# Fitting a nanobody to the macrophage colony-stimulating factor 1 receptor

Target, an Ig-like C2-type domain of the human receptor: AYLNLSSEQNLIQEVTVGEGLNLKVMVEAYPGLQGFNWTYLGPFSDHQPEPKLANATTKDTYRHTFTLSLPRLKPSEAGRYSFLARNPGGWRALTFELTLR

Starting nanobody: DVQLVESGGGLVHPGGSLRLSCAASGRTSGLLFMGWFRQAPGKDREFVAAIIVAAGNAYYADSVQGRFTISRDNDKNSVYLQMNSLKPEDTAVYYCAATSRAYAEFVAGDFEYWGRGTQVTVSS

Predicted starting complex, target first:
Amino acid sequence: AYLNLSSEQNLIQEVTVGEGLNLKVMVEAYPGLQGFNWTYLGPFSDHQPEPKLANATTKDTYRHTFTLSLPRLKPSEAGRYSFLARNPGGWRALTFELTLR
Amino acid sequence: DVQLVESGGGLVHPGGSLRLSCAASGRTSGLLFMGWFRQAPGKDREFVAAIIVAAGNAYYADSVQGRFTISRDNDKNSVYLQMNSLKPEDTAVYYCAATSRAYAEFVAGDFEYWGRGTQVTVSS
């Protein structure tokens, strides 16, 4: 079994309130994914990302891009976000940190 | 540095329950995941469960899903593993582990800090 998470983005980013941004994770999975999720880790809010702000696109059978959209960043949406995914090879996590300018 | 101290291991009959505890101390503020691994004689350490320190979300190996529950104590820098419906196959040394890595596979190699382990034996 194979599962790899990566991103072309810096995992630590300076971001500006009111601007839009997307967090993107590229996934290679064989066999295919059994589960995945985005989680907000804080510290500025207890709320989790709304489901409608997360999407996935498939490049082929084994490659996917998962995107969490923050279209107009609020101060409470700064902080850390983890993407987690699993297949028969186990769990993998990739964590981003967004710091306000 | 982070120190992890496990407790709660012991001998139990099949179908029984145990609760393991892990107390963390030191520079714990940067930790992303804490969890449990186990090692049976002659085998590699294998992932059991992990929890996101800041958010409390839990993740499990398939072999323990539905039987084990990982949790954390808000005030004590501690993580717990409630093990129910124990089977002889669960017999192992259980290790508390933690990592601060932004990219982490839930395998022993990606966890930076380790306890000394506590023996769990499931036998009739």

The site lies mostly on the target's strands. The binder's CDR3 pairs backbone to backbone with target Trp91, Ala93 and Thr95, while CDR1 and CDR2 cover target Thr39, Leu41, Arg80 and Leu84. Residues are numbered sequentially along each chain, without an antibody scheme, and every substitution is in the binder. All structures and outcomes here are computed, not measured. Each step modifies the best design so far, the current lead, and is judged against it.

## CDR3 and the neighbouring loops

Problem 1. Binder Tyr103 rests on target Leu5 and Leu94. Is the target predicted to be bound less tightly after Tyr103Glu?

Solution. Yes, much less tightly, and no reliable pose emerges. In this setting, a charged side chain may be a poor replacement for a ring lying on two leucines.

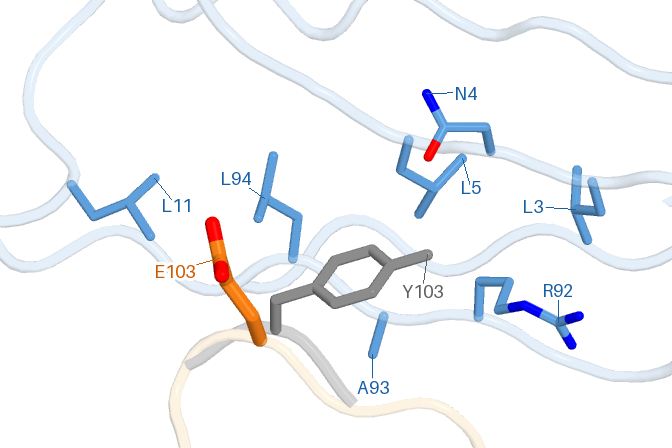
Tyr103Glu near target Leu5 and Leu94, with the old side chain gray, the new one orange and target residues blue. Only one of the repeated predictions is pictured each time, with dashes for its possible hydrogen bonds; only those that persist from model to model count as bonds in the text.

Problem 2. Binder Leu32 lies against target Arg80 and Thr95, and binder Tyr103 against the two leucines. With Leu32Glu and Tyr103Leu, would the modelled binder hold on more firmly?

Solution. No, far less firmly. It cannot be placed with confidence. Glutamate could in principle pair with target Arg80, but lost packing at either position may outweigh that.

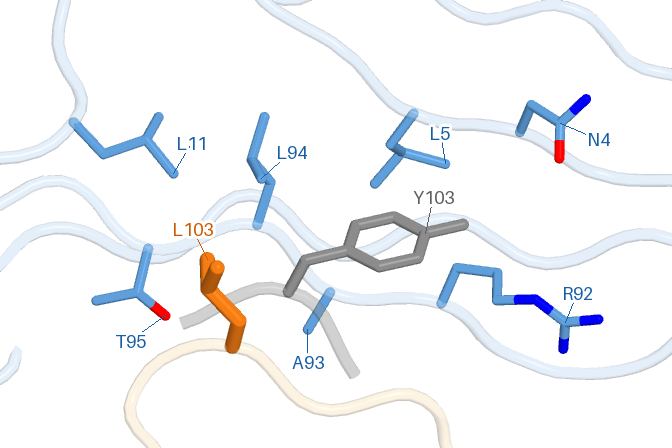
Tyr103Leu beside target Leu5, Leu11 and Leu94.

Problem 3. Binder Ala54 touches target Leu41, binder Ala104 bonds to the backbone of target Ala93, and binder Phe106 contacts target Leu84 and Trp91. Is Ala54Met with Ala104Gly and Phe106Tyr a predicted upgrade?

Solution. No, a large downgrade, in a different pose. Met54 touches target Thr39 and Leu41, Gly104 bonds to target Trp91 instead of Ala93, and Tyr106 meets target Gly90 and Trp91. The strand pairing seems to slip, perhaps helped by glycine's flexibility.

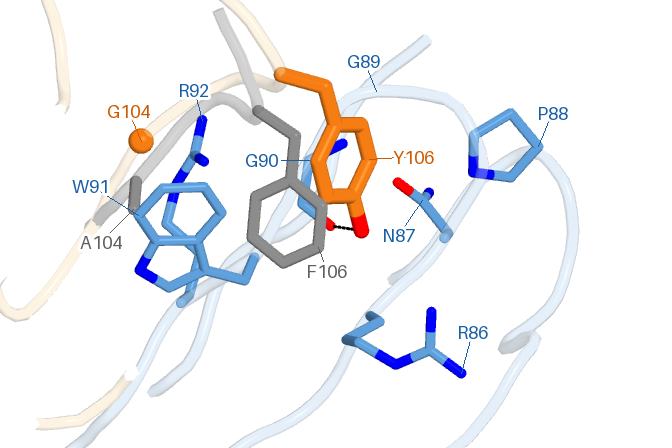
Phe106Tyr and Ala104Gly near target Gly90 and Trp91, with the old binder laid onto the new pose.

Problem 4. Between binder Ala104 and Phe106, Glu105 forms a salt bridge with target Arg92. Is binding expected to be less tight after Ala104Gln, Glu105Tyr and Phe106Val?

Solution. Yes, far less tight, with no dependable pose. Three consecutive residues of the pairing strand change, so the cause cannot be isolated, though losing the ring at 106 is a candidate.

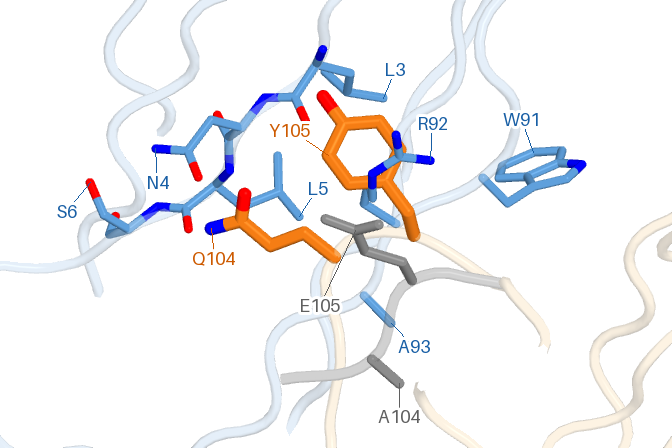
Ala104Gln and Glu105Tyr on the earlier pose, near target Trp91, Arg92 and Ala93.

Problem 5. Binder Tyr103 covers target Leu5 and Leu94, and binder Ala104 pairs with target Ala93. Would Tyr103Trp and Ala104Asp give a firmer predicted hold?

Solution. No, a much weaker one, and the placement is uncertain. Aspartate tends to disfavor strands, and tryptophan may be too bulky.

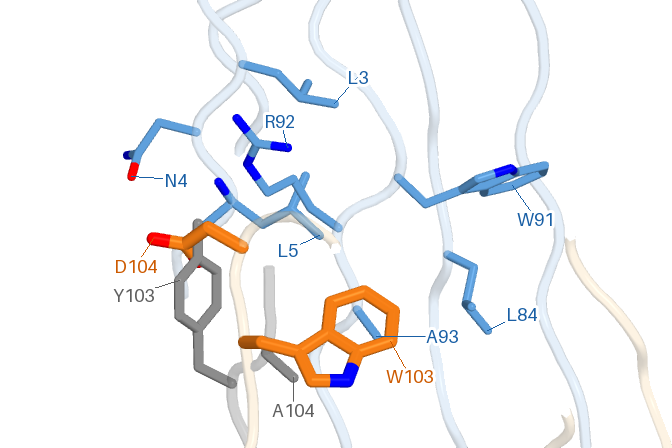
Tyr103Trp and Ala104Asp on the earlier pose, near target Leu5, Leu84 and Ala93.

Problem 6. Binder Ile52 sits on target Thr39 and Leu41, binder Asn57 grazes target Thr39, and binder Tyr103 covers the leucine pair. Is Ile52Phe with Asn57Gln and Tyr103Trp an upgrade in the model?

Solution. No, a steep downgrade, without a trustworthy pose. All three side chains grow, so crowding is plausible.

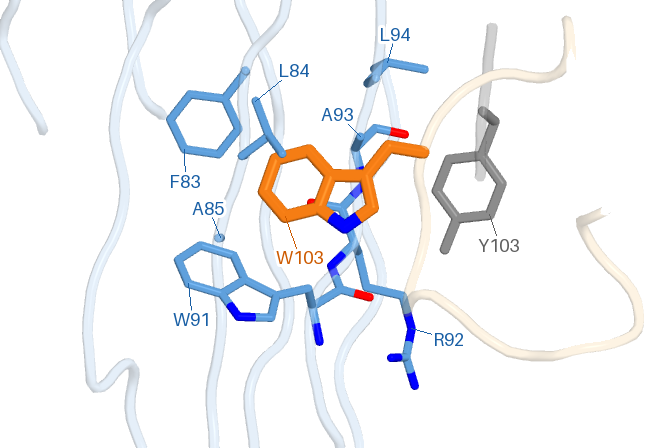
Tyr103Trp on the earlier pose, near target Arg92, Ala93 and Leu94.

Problem 7. Binder Ala102 makes a backbone hydrogen bond with target Thr95. Is the target predicted to be bound less tightly after Ala102Ser?

Solution. No, about equally tightly, so the starting design remains the current lead. Serine keeps the backbone bond, and its hydroxyl apparently adds little.

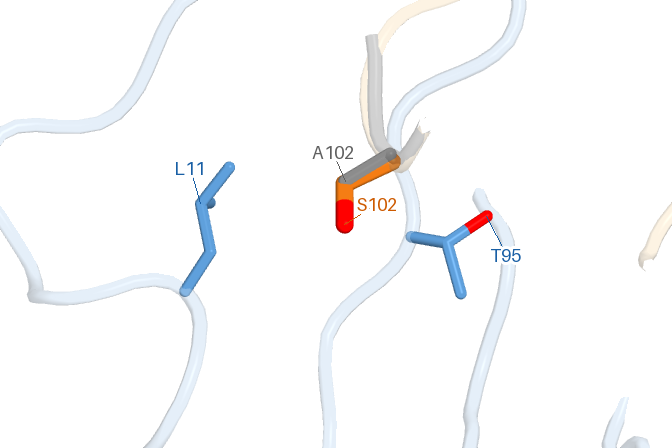
Ala102Ser beside target Leu11 and Thr95.

## The face around target Leu84

Problem 8. Binder Phe33 contacts target Leu84 and Ala93, binder Tyr59 contacts target Leu84 and Trp91, and binder Ala102 pairs with target Thr95. With Phe33Leu, Tyr59Met and Ala102Gln, is a firmer hold expected?

Solution. No, a far weaker one, and no convincing complex forms. Two rings leave the same hydrophobic patch, but this step cannot say which substitution matters.

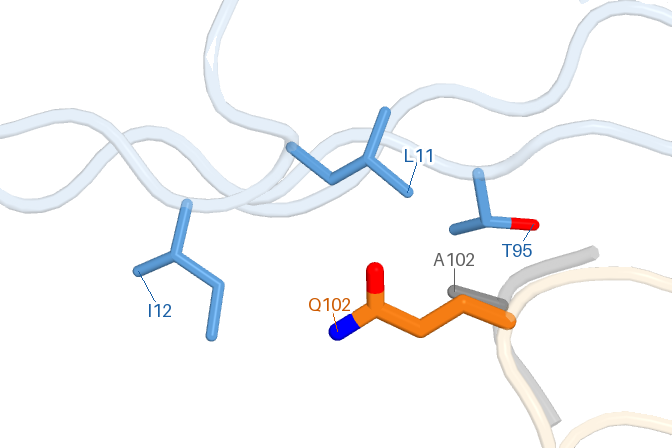
Ala102Gln on the earlier pose, near target Leu11, Ile12 and Thr95.

Problem 9. Binder Tyr59 lies on target Leu84 and Trp91. Is Tyr59Met alone a predicted upgrade?

Solution. Yes, an upgrade, and it becomes the current lead. Methionine keeps both contacts, and its flexibility may let the neighbours resettle. Binder Ile52, Ala102 and Phe106 gain packing on target Leu84, Thr95 and Arg92 respectively, while binder Phe33 leaves target Leu84 and Phe106 loses its backbone bond to target Trp91. The previous setback therefore probably involves Phe33Leu or Ala102Gln.

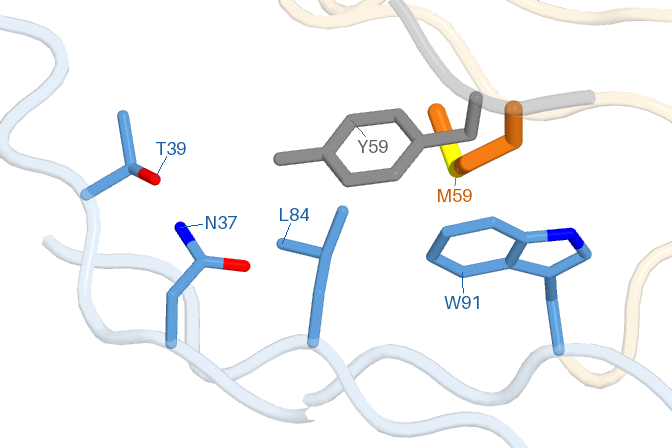
Tyr59Met beside target Leu84 and Trp91.

Problem 10. Binder Ile52 now touches target Leu41 and Leu84, and binder Tyr103 still touches target Leu5 and Leu94. Is modelled binding less tight after Ile52Leu and Tyr103Phe?

Solution. No, about equally tight, and the pair is not kept. Leu52 meets target Thr39 and Leu41, and Phe103 retains target Leu94. Similar size and hydrophobicity probably explain the tolerance.

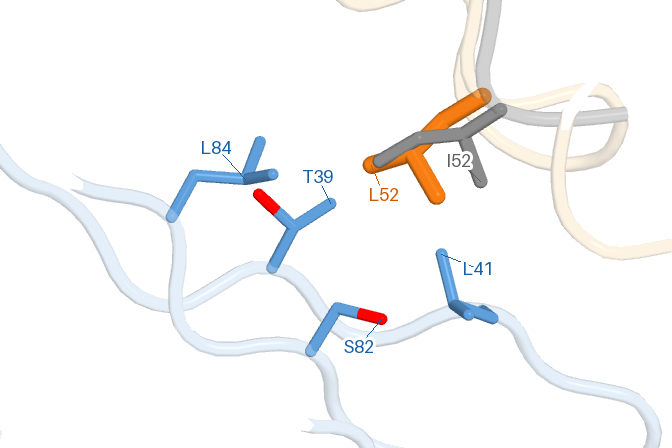
Ile52Leu near target Thr39, Leu41 and Leu84.

Problem 11. In the current lead, binder Phe106 nestles against target Trp91, Arg92 and Ala93. Would Phe106Arg give a firmer predicted hold?

Solution. No, a much weaker one, with no reliable pose. It replaces a hydrophobic ring with a positive charge beside target Arg92, and either feature could hurt.

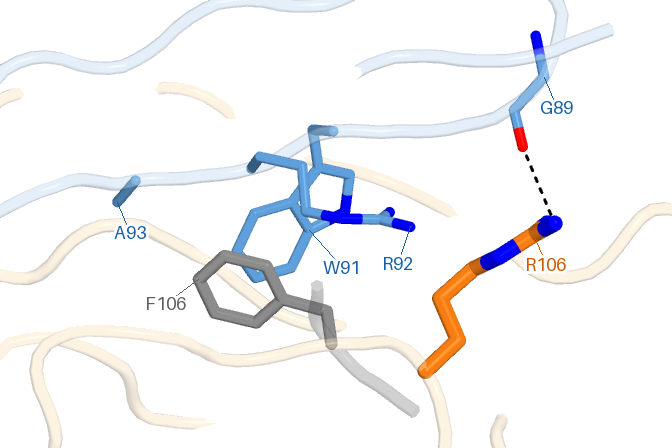
Phe106Arg near target Trp91, Arg92 and Ala93.

Problem 12. Binder Leu32 contacts target Arg80 and Thr95, and binder Ala104 pairs with target Ala93. Is Leu32Phe with Ala104Ser a computed upgrade?

Solution. No, a large downgrade, and the pose is unresolved. The ring may not fit at 32, or position 104 may dislike a polar group.

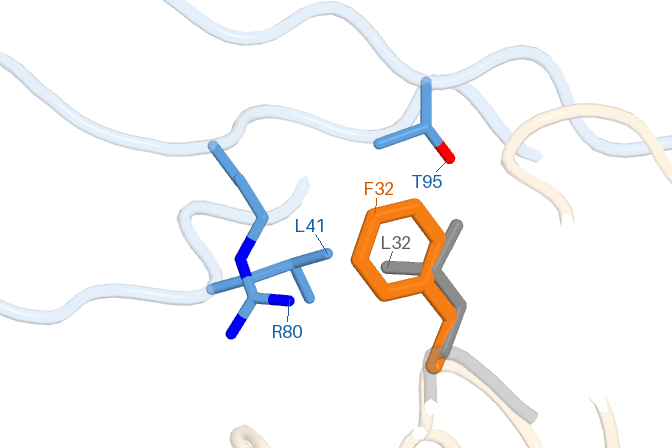
Leu32Phe near target Leu41, Arg80 and Thr95.

## CDR2 and the flanks of the paired strand

Problem 13. Binder Met59 covers target Leu84 and Trp91, binder Ala102 touches and pairs with target Thr95, and binder Glu105 bridges to target Arg92. Is predicted binding less tight after Met59Tyr, Ala102Phe and Glu105Arg?

Solution. No, tighter, and all three enter the current lead. Phe102 keeps the backbone bond and spreads over target Leu11, Ile12, Arg80, Thr95 and Glu97. The restored Tyr59 adds a hydrogen bond to target Asn37, and Arg105 touches target Arg92 without a salt bridge. Binder Phe106 trades target Arg92 for Leu84 and regains its bond to Trp91, while binder Ile52 leaves target Leu84. The broad packing at 102 is an attractive explanation, but it is not tested alone.

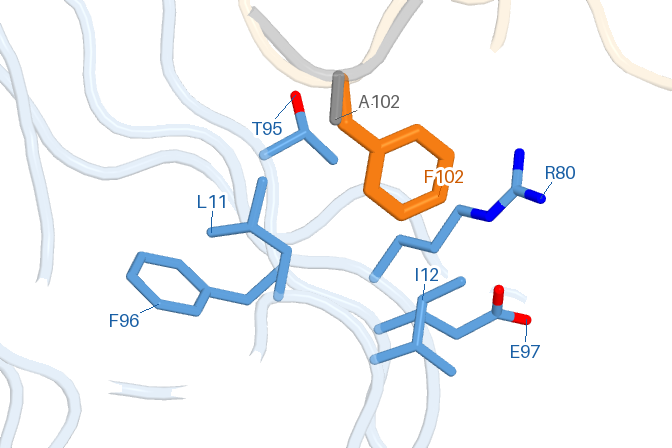
Ala102Phe among target Leu11, Ile12, Arg80, Thr95 and Glu97.

Problem 14. Binder Gly30 brushes target Arg80, binder Tyr103 now bonds to target Asn4 besides covering Leu5 and Leu94, and binder Arg105 leans on target Arg92. With Gly30Gln, Tyr103Pro and Arg105Thr, would the modelled hold be firmer?

Solution. No, far weaker, with no credible placement. Proline is a natural suspect, since it can distort a pairing strand.

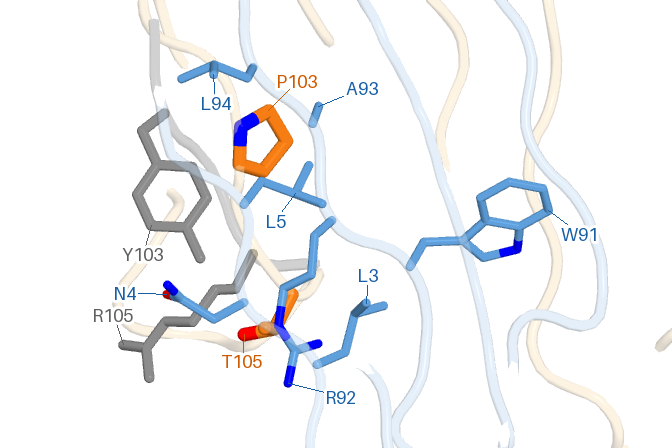
Tyr103Pro and Arg105Thr on the earlier pose, near target Leu5, Arg92 and Leu94.

Problem 15. Binder Tyr59 bonds to target Asn37 and covers target Leu84 and Trp91. Is Tyr59Ser a predicted upgrade?

Solution. No, a large downgrade. Of those three, serine reaches only Trp91. Binder Tyr103 gains target Arg92, but binder Asp62 loses its salt bridge to target Arg86 and binder Phe106 leaves target Leu84. Since methionine also works at 59, hydrophobic reach seems more important than a hydroxyl.

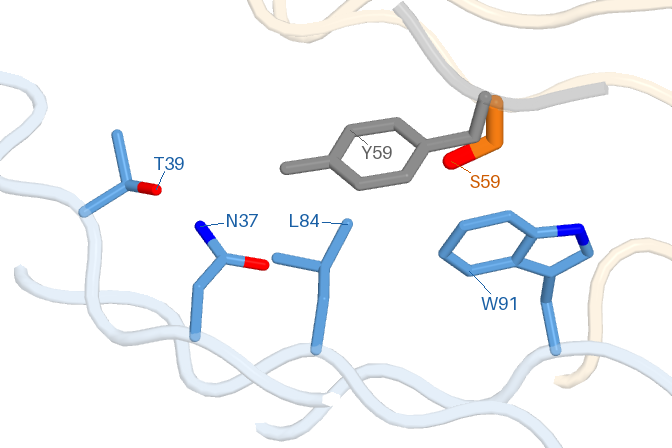
Tyr59Ser near target Asn37, Leu84 and Trp91.

Problem 16. Binder Ile52 rests on target Thr39 and Leu41. Is binding expected to be less tight after Ile52Gly?

Solution. Yes, much less tight, and no firm pose is found. Removing the side chain probably leaves a gap and loosens CDR2.

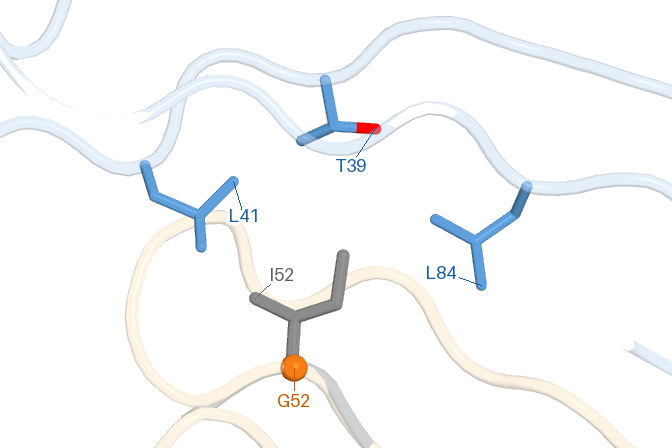
Ile52Gly on the earlier pose, near target Thr39, Leu41 and Leu84.

Problem 17. Binder Asn57 skims target Thr39, and binder Tyr103 contacts target Asn4, Leu5 and Leu94. Would Asn57Ser and Tyr103Glu give a firmer predicted hold?

Solution. Yes, firmer, and both are kept. Ser57 still only skims target Thr39, while Glu103 lies against target Leu11 and Leu94. The contacts do not explain the contrast with step 1. Perhaps binder Phe102 now anchors the loop, or Arg105 offsets the new charge, and Ser57 may also contribute.

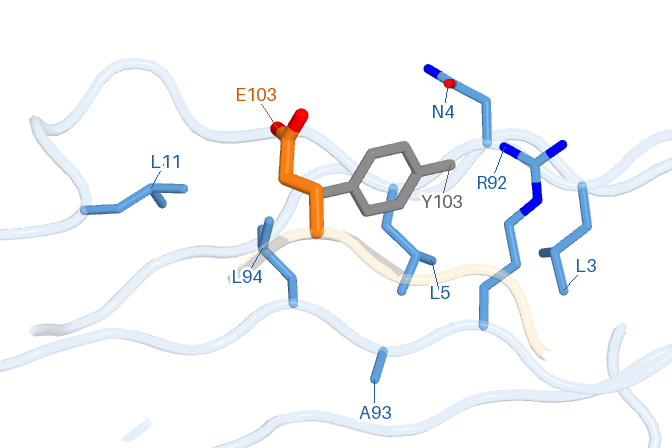
Tyr103Glu near target Leu5, Leu11 and Leu94.

## What the target wants

The best design overall carries Asn57Ser, Ala102Phe, Tyr103Glu and Glu105Arg. Its modelled interface is confident, and it is predicted to bind far better than the start.

Final nanobody: DVQLVESGGGLVHPGGSLRLSCAASGRTSGLLFMGWFRQAPGKDREFVAAIIVAAGSAYYADSVQGRFTISRDNDKNSVYLQMNSLKPEDTAVYYCAATSRFEARFVAGDFEYWGRGTQVTVSS

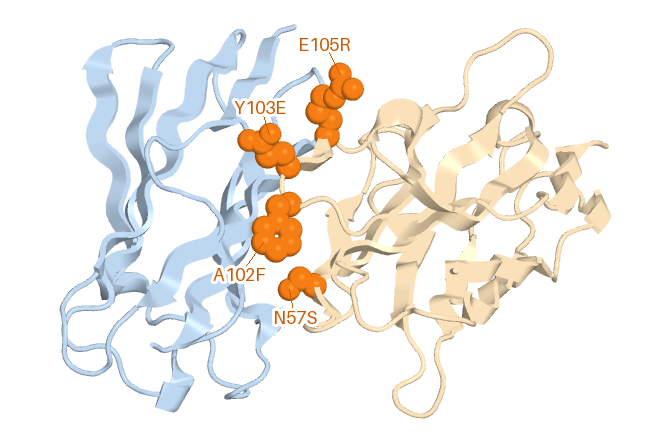
The final complex, with the target pale blue, the binder pale orange and side chains that differ from the start as orange spheres.

The predictions favor a CDR3 whose residues 102, 104 and 106 pair with the backbone of target Thr95, Ala93 and Trp91. The best arrangement has phenylalanine at 102 reaching target Leu11 and Ile12, alanine at 104 and phenylalanine at 106. Binder position 105 can do without its salt bridge, and glutamate at 103 succeeds only alongside Ser57, Phe102 and Arg105.

Elsewhere on the binder, they favor isoleucine or leucine at 52 over target Leu41, and tyrosine or methionine at 59 over target Leu84 and Trp91. Leu32, Phe33, the backbone bond from Tyr60 to target Trp91 and the salt bridge from Asp62 to target Arg86 all persist in the best design.

The clearest things to avoid are shrinking 52 or 59 to a tiny residue and putting arginine at 106. Replacing Leu32, Phe33 or Ala104, or putting tryptophan or proline at 103, also looks risky, though that evidence comes only from combined substitutions.